Biochemist: How does a binder grip a surface where a few nonpolar side chains lie among carboxylates and lysines that favor water? That is the problem at this site on a nucleotidyltransferase domain-containing protein from Bacteroidota.

The target sequence: MKETDLDAIAVVLKDETAVRQALIFGSRAKGNYRPGSDVDIVLKGENITSQITAHISFLLNDEGLLPYKFDVLNYYTIDNKDLIDHINRVGKIIYSV

The starting 71-residue minibinder: NFDRIELARAMIALYKMYRNGIGISELSRRDRRLVKRLRRDPEAMRRYREFAREVERRRREMERRRRRRNQ

This is the structural model for those sequences.
Amino acid sequence: MKETDLDAIAVVLKDETAVRQALIFGSRAKGNYRPGSDVDIVLKGENITSQITAHISFLLNDEGLLPYKFDVLNYYTIDNKDLIDHINRVGKIIYSV
Amino acid sequence: NFDRIELARAMIALYKMYRNGIGISELSRRDRRLVKRLRRDPEAMRRYREFAREVERRRREMERRRRRRNQ
């Protein structure tokens, strides 16, 4: 992922003040993905609603500025312990306020 | 003199103006100010042209992949 890609993601996230941190993690943690596959972003913060995650997902995916298909997750609604443990172990912080 | 995120925001706003056929008056006050700064800065405009070319190239690649899935 290029630096300009990370900058574009940051632009989207900065408009949602509820989002205080975002991490990317390997999409393989959710199962097998094909080459050129999705980027998984998990959001941390305060009062992250489903409307916020849907809006971020739309902006990242719909405009076609980035060459990835994004899955956007709210950390606090993940109910799979193995996924939570994976994120905590290998997640890379790409945005923090 | 742009910081890195301000430049990215300005470039994205300008690109979406032209792609979506909207005028500068439809932008927020912040984005309008940043786009005006971008247009007046020759180095930033050079960076924008590189950015826009790369975005268009990536969009064509994504369109090719989508067509193959639908065929």
């Amino acid at each position: 992922m290029k630096e300009t890609d990370l900058d574009a993601i940051a632009v989207v996230l900065k408009d949602e003040t509820a989002v205080r941190q975002a991490l990317i993690f390997g999409s393989r943690a959710k199962g097998n993905y094909r080459p050129g596959s999705d980027v998984d972003i998990v959001l941390k913060g305060e009062n992250i609603t489903s409307q916020i995650t849907a809006h971020i997902s739309f902006l990242l995916n719909d405009e076609g500025l980035l060459p990835y298909k994004f899955d956007v997750l709210n950390y606090y609604t993940i109910d799979n312990k193995d996924l939570i443990d994976h994120i905590n172990r290998v997640g890379k912080i790409i945005y923090s306020v | 003199n742009f910081d890195r995120i301000e430049l990215a925001r300005a470039m994205i706003a300008l690109y979406k103006m032209y792609r979506n056929g909207i005028g500068i008056s439809e932008l927020s006050r912040r984005d309008r100010r940043l786009v005006k700064r971008l247009r007046r800065d020759p180095e930033a405009m050079r960076r924008y042209r590189e950015f826009a070319r790369e975005v268009e190239r990536r969009r064509r690649e994504m369109e090719r992949r989508r067509r193959r899935r639908n065929q």

Structural biologist: Every structure and binding change here is computed from modelled interfaces, not measured. The binder's first helix lies against target D7, V11 and L65, while its third reaches target K2 and the loop around P67. Each candidate mutates the baseline, the best binder so far.

Biochemist: Would you keep M62→F or drop it?

Structural biologist: Keep it as the baseline; predicted binding improves greatly. On the third helix, methionine rests against target P67, whereas phenylalanine also reaches Y68. Binder R58 gains a hydrogen bond to that tyrosine. An aromatic ring probably suits these two cyclic side chains.

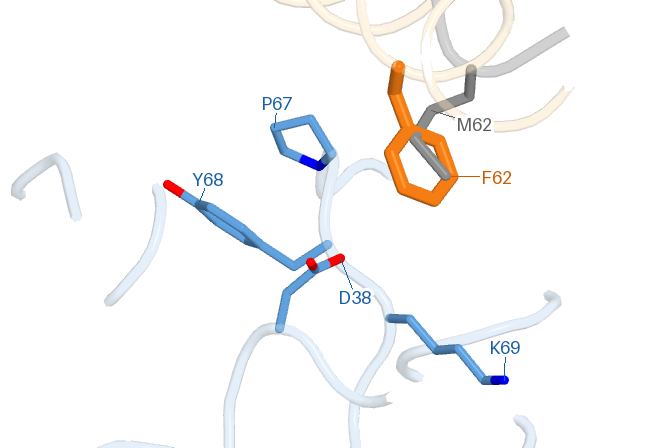
M62→F near target P67 and Y68, with the old side chain gray, the new one orange and target residues blue. Throughout, dashed lines are the polar contacts of just the one model drawn; only those that persist from model to model count as bonds in the text.

Biochemist: Should I expect I12→L to leave binding intact, or change it?

Structural biologist: Expect a large change for the worse. This first-helix isoleucine nestles against target A8, V11 and L65. Leucine yields no reliable placement, so I can only infer that the position of the branch matters.

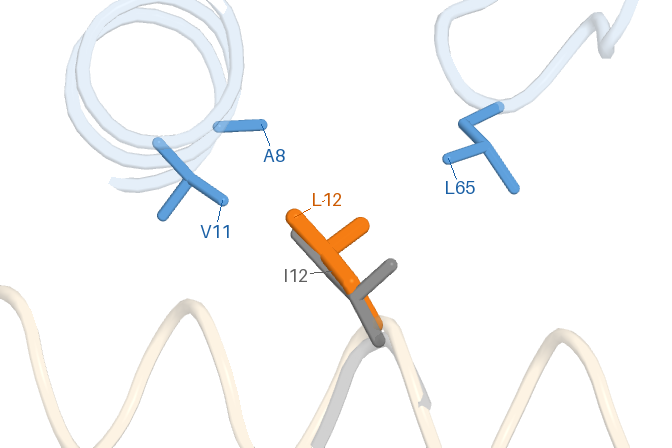
I12→L with target A8, V11 and L65.

Biochemist: Does A8→M leave the binder's affinity intact?

Structural biologist: No, predicted affinity increases, and this becomes the baseline. Alanine, on the binder's first helix, meets only target D7; methionine spans target T4, D7, A8 and V11. Its flexible chain seems to cover surface that a methyl cannot reach.

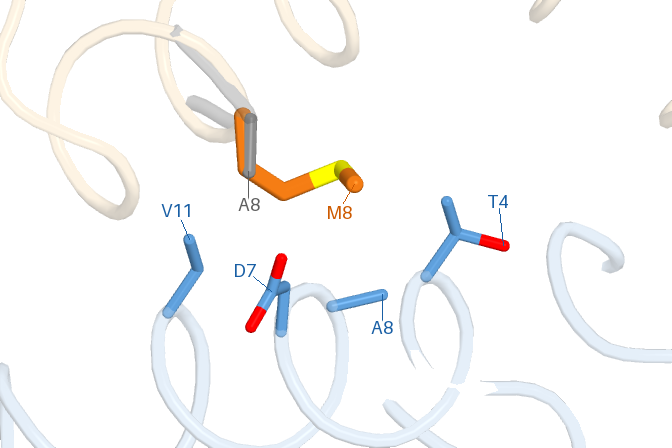
Binder A8→M with target T4, D7, A8 and V11.

Biochemist: Would you keep the candidate with I5→Y, R9→Q and R65→M?

Structural biologist: Drop it; modelled binding suffers badly. Binder position 5 moves from target D7 to A10 and K14. Glutamine retains target V11 but loses the salt bridge to D15, and methionine gives up faint contact with target D38 and P67. No single mutation can be blamed.

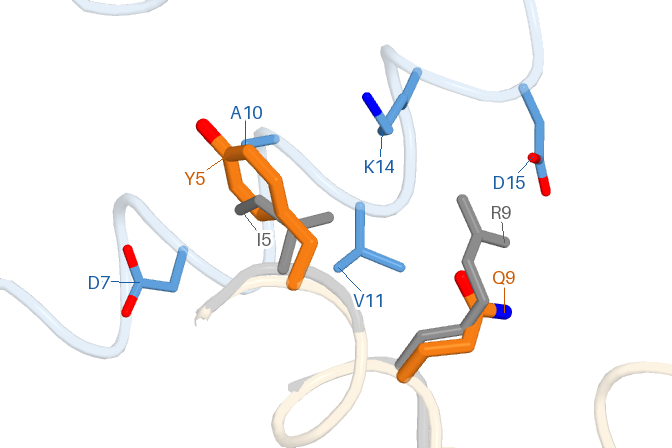
I5→Y and R9→Q with target D7, A10, V11, K14 and D15.

Biochemist: Should I expect F51→I, V55→I and R59→N to change binding?

Structural biologist: Yes, the prediction is much worse. In the baseline's third helix, V55 presses against target L65, F51 grazes it, and R59 brushes target G64. This candidate cannot be placed with confidence, so contacts offer no explanation.

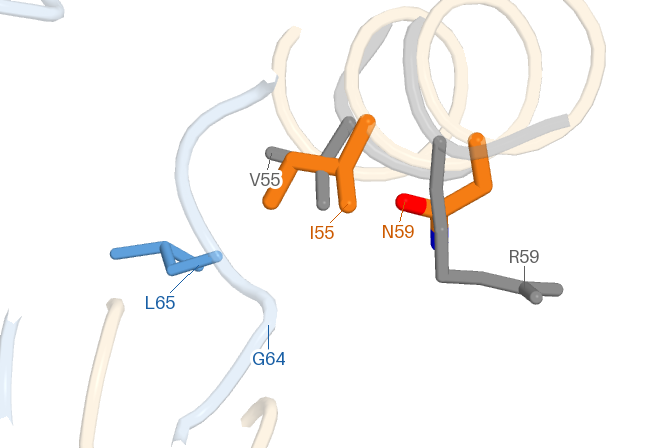
V55→I and R59→N laid onto the baseline's pose, beside target G64 and L65.

Biochemist: Does R9→A leave affinity intact?

Structural biologist: Yes, predicted affinity is about the same, so the baseline stays. Alanine still touches target V11, but the bridge to D15 disappears, as does the one from binder R4 to target E3. Perhaps those ion pairs barely repay the cost of shedding water.

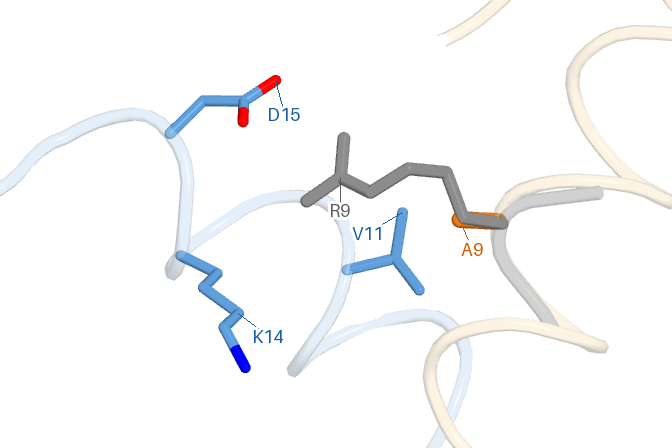
R9→A with target V11, K14 and D15.

Biochemist: Keep or drop R4→G, R58→N and F62→Y?

Structural biologist: Drop them; computed binding suffers. Glycine loses the bridges to target E3 and D7. Asparagine trades target K2, D5 and Y68 for the G64 backbone, and tyrosine leaves target P67 and Y68 to hydrogen-bond with target D62. The whole binder shifts, and its new contacts apparently fail to compensate.

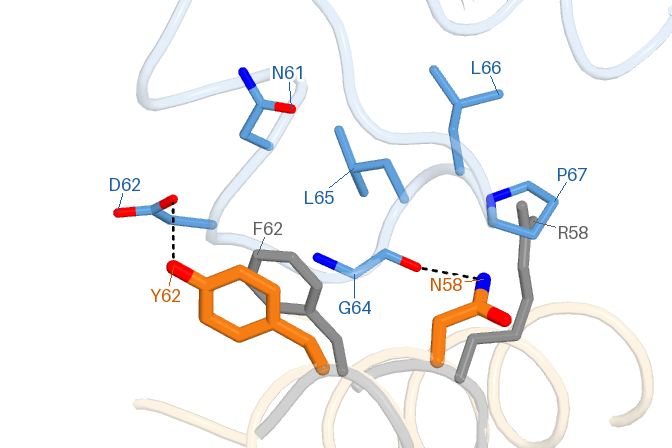
R58→N and F62→Y near target D62, G64 and P67, with the old binder laid onto the new pose.

Biochemist: Should V55→K change binding or leave it intact?

Structural biologist: It is predicted to change it for the worse. Lysine keeps contact with target L65 and adds hydrogen bonds to the backbone of G64 and L65, but binder Y15 loses its hold on that leucine. A charge beside this nonpolar patch may cost more than the bonds return.

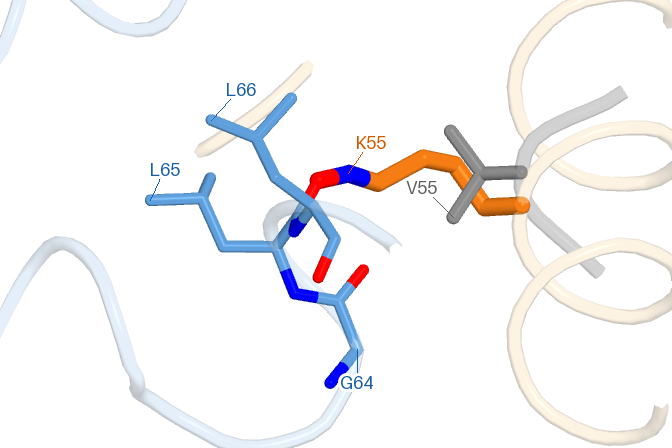
V55→K with target G64, L65 and L66.

Biochemist: Is affinity intact with F51→A, V55→L and R65→Y?

Structural biologist: No, predicted affinity drops sharply. Leucine extends the contact from target L65 to L66 and P67, while binder positions 51 and 65 lose their light touches. Removing the phenyl ring might undermine the binder's own packing, but this candidate doesn't isolate that.

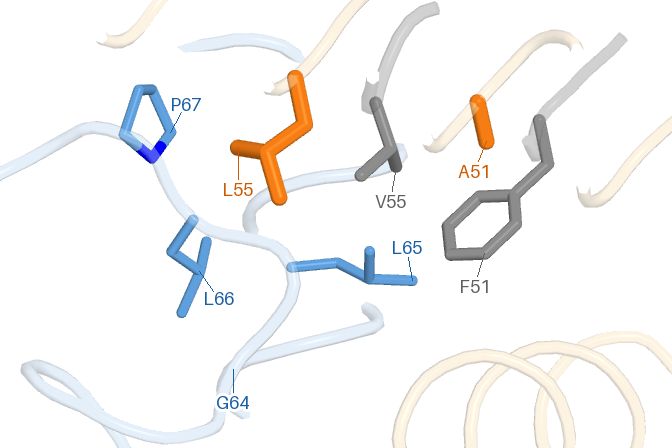
V55→L and F51→A with target G64, L65, L66 and P67.

Biochemist: Would you keep K16→R, E26→R and F62→K?

Structural biologist: Drop them; expected binding is far weaker. Binder position 16 bridges to target E63 either way, and position 26, in a binder loop, has no lasting contact either way. Lysine abandons target P67 and Y68, and binder R58 loses its hydrogen bond. That makes the missing ring a suspect, though unproven.

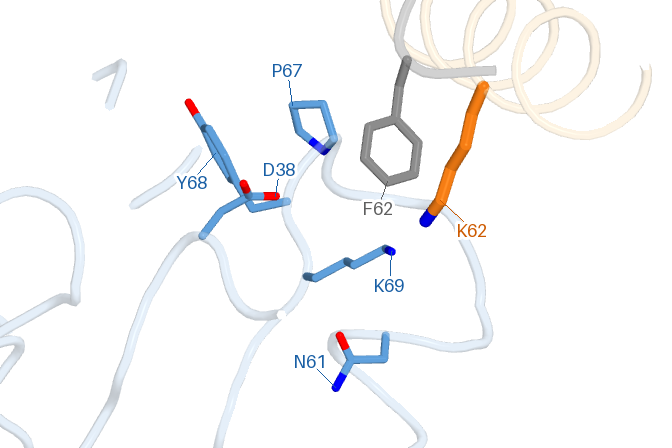
F62→K with target N61, P67 and Y68.

Biochemist: Should I expect M8→L to change binding?

Structural biologist: Yes, expect it to be much worse. Methionine lies across target T4, D7, A8 and V11, while the leucine candidate has no trustworthy bound arrangement. A shorter, forked side chain may fit poorly where both alanine and slender methionine are accommodated.

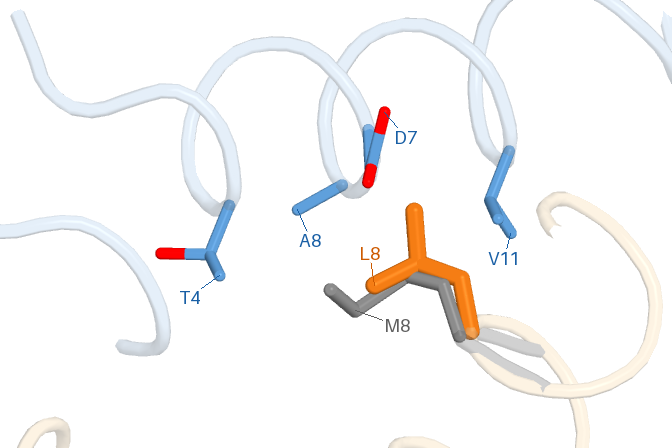
M8→L laid onto the baseline's pose, beside target T4, D7, A8 and V11.

Biochemist: Does F51→M leave affinity intact?

Structural biologist: No, computed affinity falls steeply. Methionine actually contacts target L65 more fully than phenylalanine does, so the interface doesn't explain the loss. The rigid ring may help support the binder's helices.

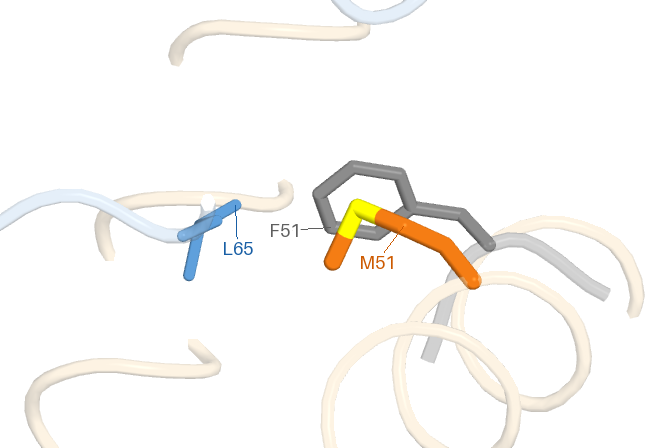
F51→M beside target L65.

Biochemist: Would you keep or drop R9→A, F51→L and R59→F?

Structural biologist: Drop them; predicted binding suffers heavily. In the baseline, R9 meets target V11 and D15, while the other two residues lightly touch target L65 and G64. The candidate's placement is too uncertain to compare. Since R9→A alone changes little, suspicion falls on the other mutations or the combination.

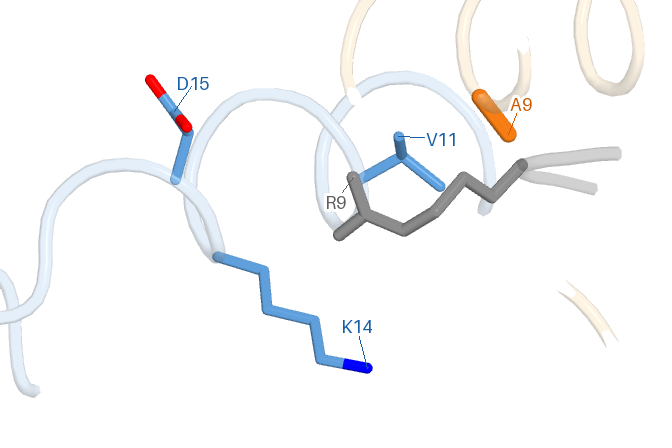
R9→A with target V11, K14 and D15.

Biochemist: Should I expect F51→W, E54→D and V55→T to change binding?

Structural biologist: Yes, expect a change for the better, making this candidate the baseline. Tryptophan settles against both target T4 and L65, aspartate preserves the bridge to target K2, and threonine only skims the leucine that valine presses against. The larger ring plausibly helps by linking the target's helix and loop, but no mutation's effect is isolated.

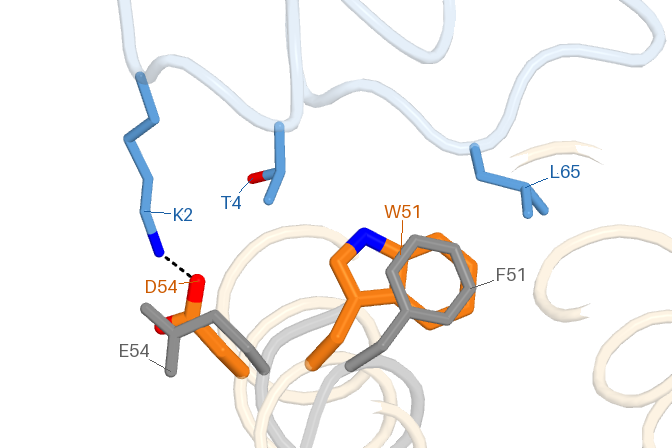
F51→W and E54→D with target K2, T4 and L65.

Biochemist: Do I5→T, R9→F and R58→E leave affinity intact?

Structural biologist: No, modelled affinity plunges. Threonine moves from target V11 to K14, and phenylalanine touches both but loses the D15 bridge. Glutamate pairs with target K2, which binder D54 lets go, but it loses the bond to target Y68 and puts a negative charge beside target D5. That repulsion may contribute.

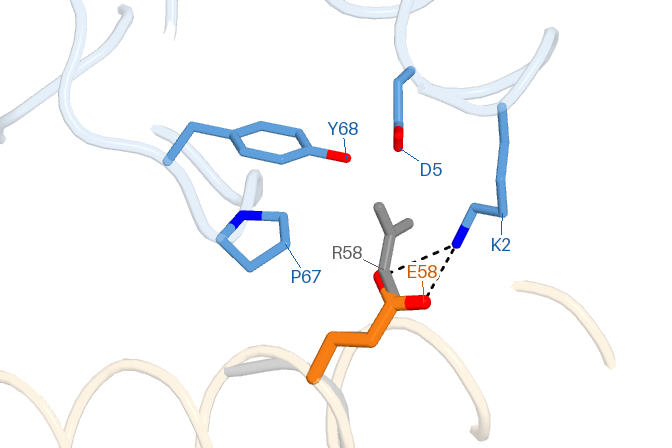
R58→E with target K2, D5, P67 and Y68.

Biochemist: Would you keep E63→R or drop it?

Structural biologist: Either way; predicted binding hardly shifts, and the baseline stays. Neither residue at this position on the binder's third helix makes lasting contact with the target, which probably explains the indifference to charge.

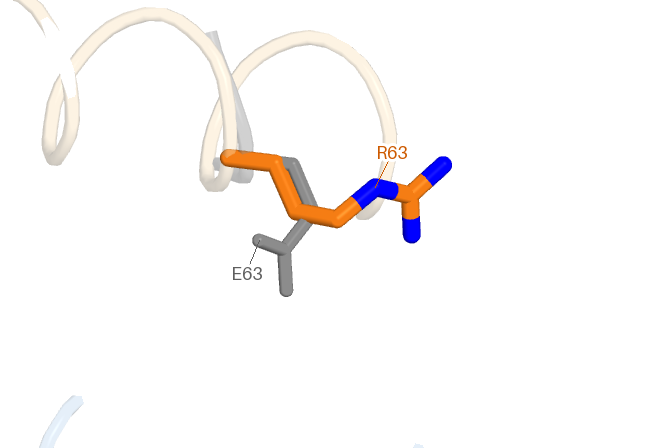
Binder E63→R, with no target residue close enough to be drawn.

Biochemist: Should I expect R4→K, I12→A and F62→Q to change binding?

Structural biologist: Yes, expect it to be far worse. Lysine keeps the bridges to target E3 and D7, but alanine loses target A8 and V11 and scarcely reaches L65. Glutamine retains target P67 but not Y68. Lost nonpolar packing is a likely cause, though I can't apportion it.

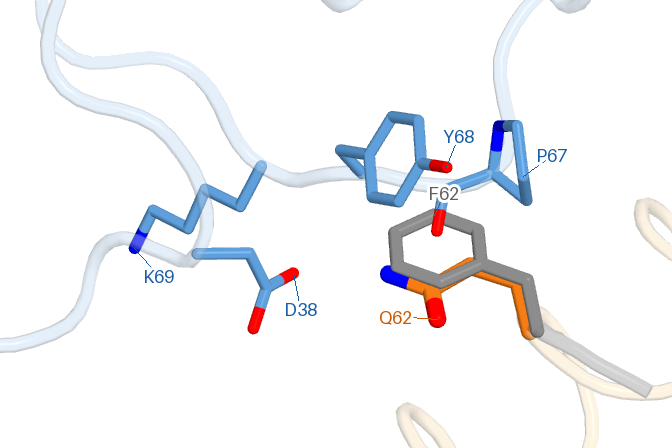
F62→Q with target P67 and Y68.

Biochemist: Which binder comes out best, and what does this target want?

Structural biologist: The one carrying A8→M, F51→W, E54→D, V55→T and M62→F. Its predicted binding is far better than the starting binder's, with a confidently modelled interface.

Its sequence: NFDRIELMRAMIALYKMYRNGIGISELSRRDRRLVKRLRRDPEAMRRYREWARDTERRRREFERRRRRRNQ

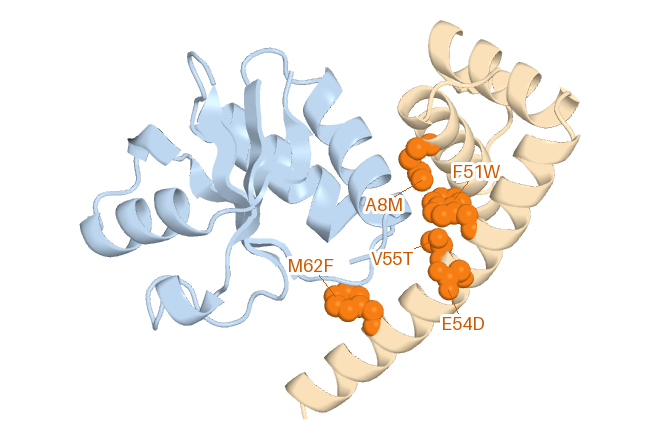
The final complex, with the target pale blue, the binder pale orange and side chains that differ from the start as orange spheres.

Structural biologist: The predictions favor a closely fitted nonpolar core. On the binder's first helix, that means methionine at 8 across target T4, D7, A8 and V11, and isoleucine at 12 against target A8, V11 and L65. On the third, it means phenylalanine at 62 against target P67 and Y68, and an aromatic ring at 51 near target L65, with tryptophan in the best combination.

Around that core, binder R4, R30, D54 and R58 pair with opposite charges, though their individual worth is unresolved and the bridge from binder R9 seems dispensable. The predictions argue against leucine at binder positions 8 or 12, methionine at 51 and lysine at 55. Less certainly, because other mutations accompany them, they also disfavor replacements for binder R58 and F62.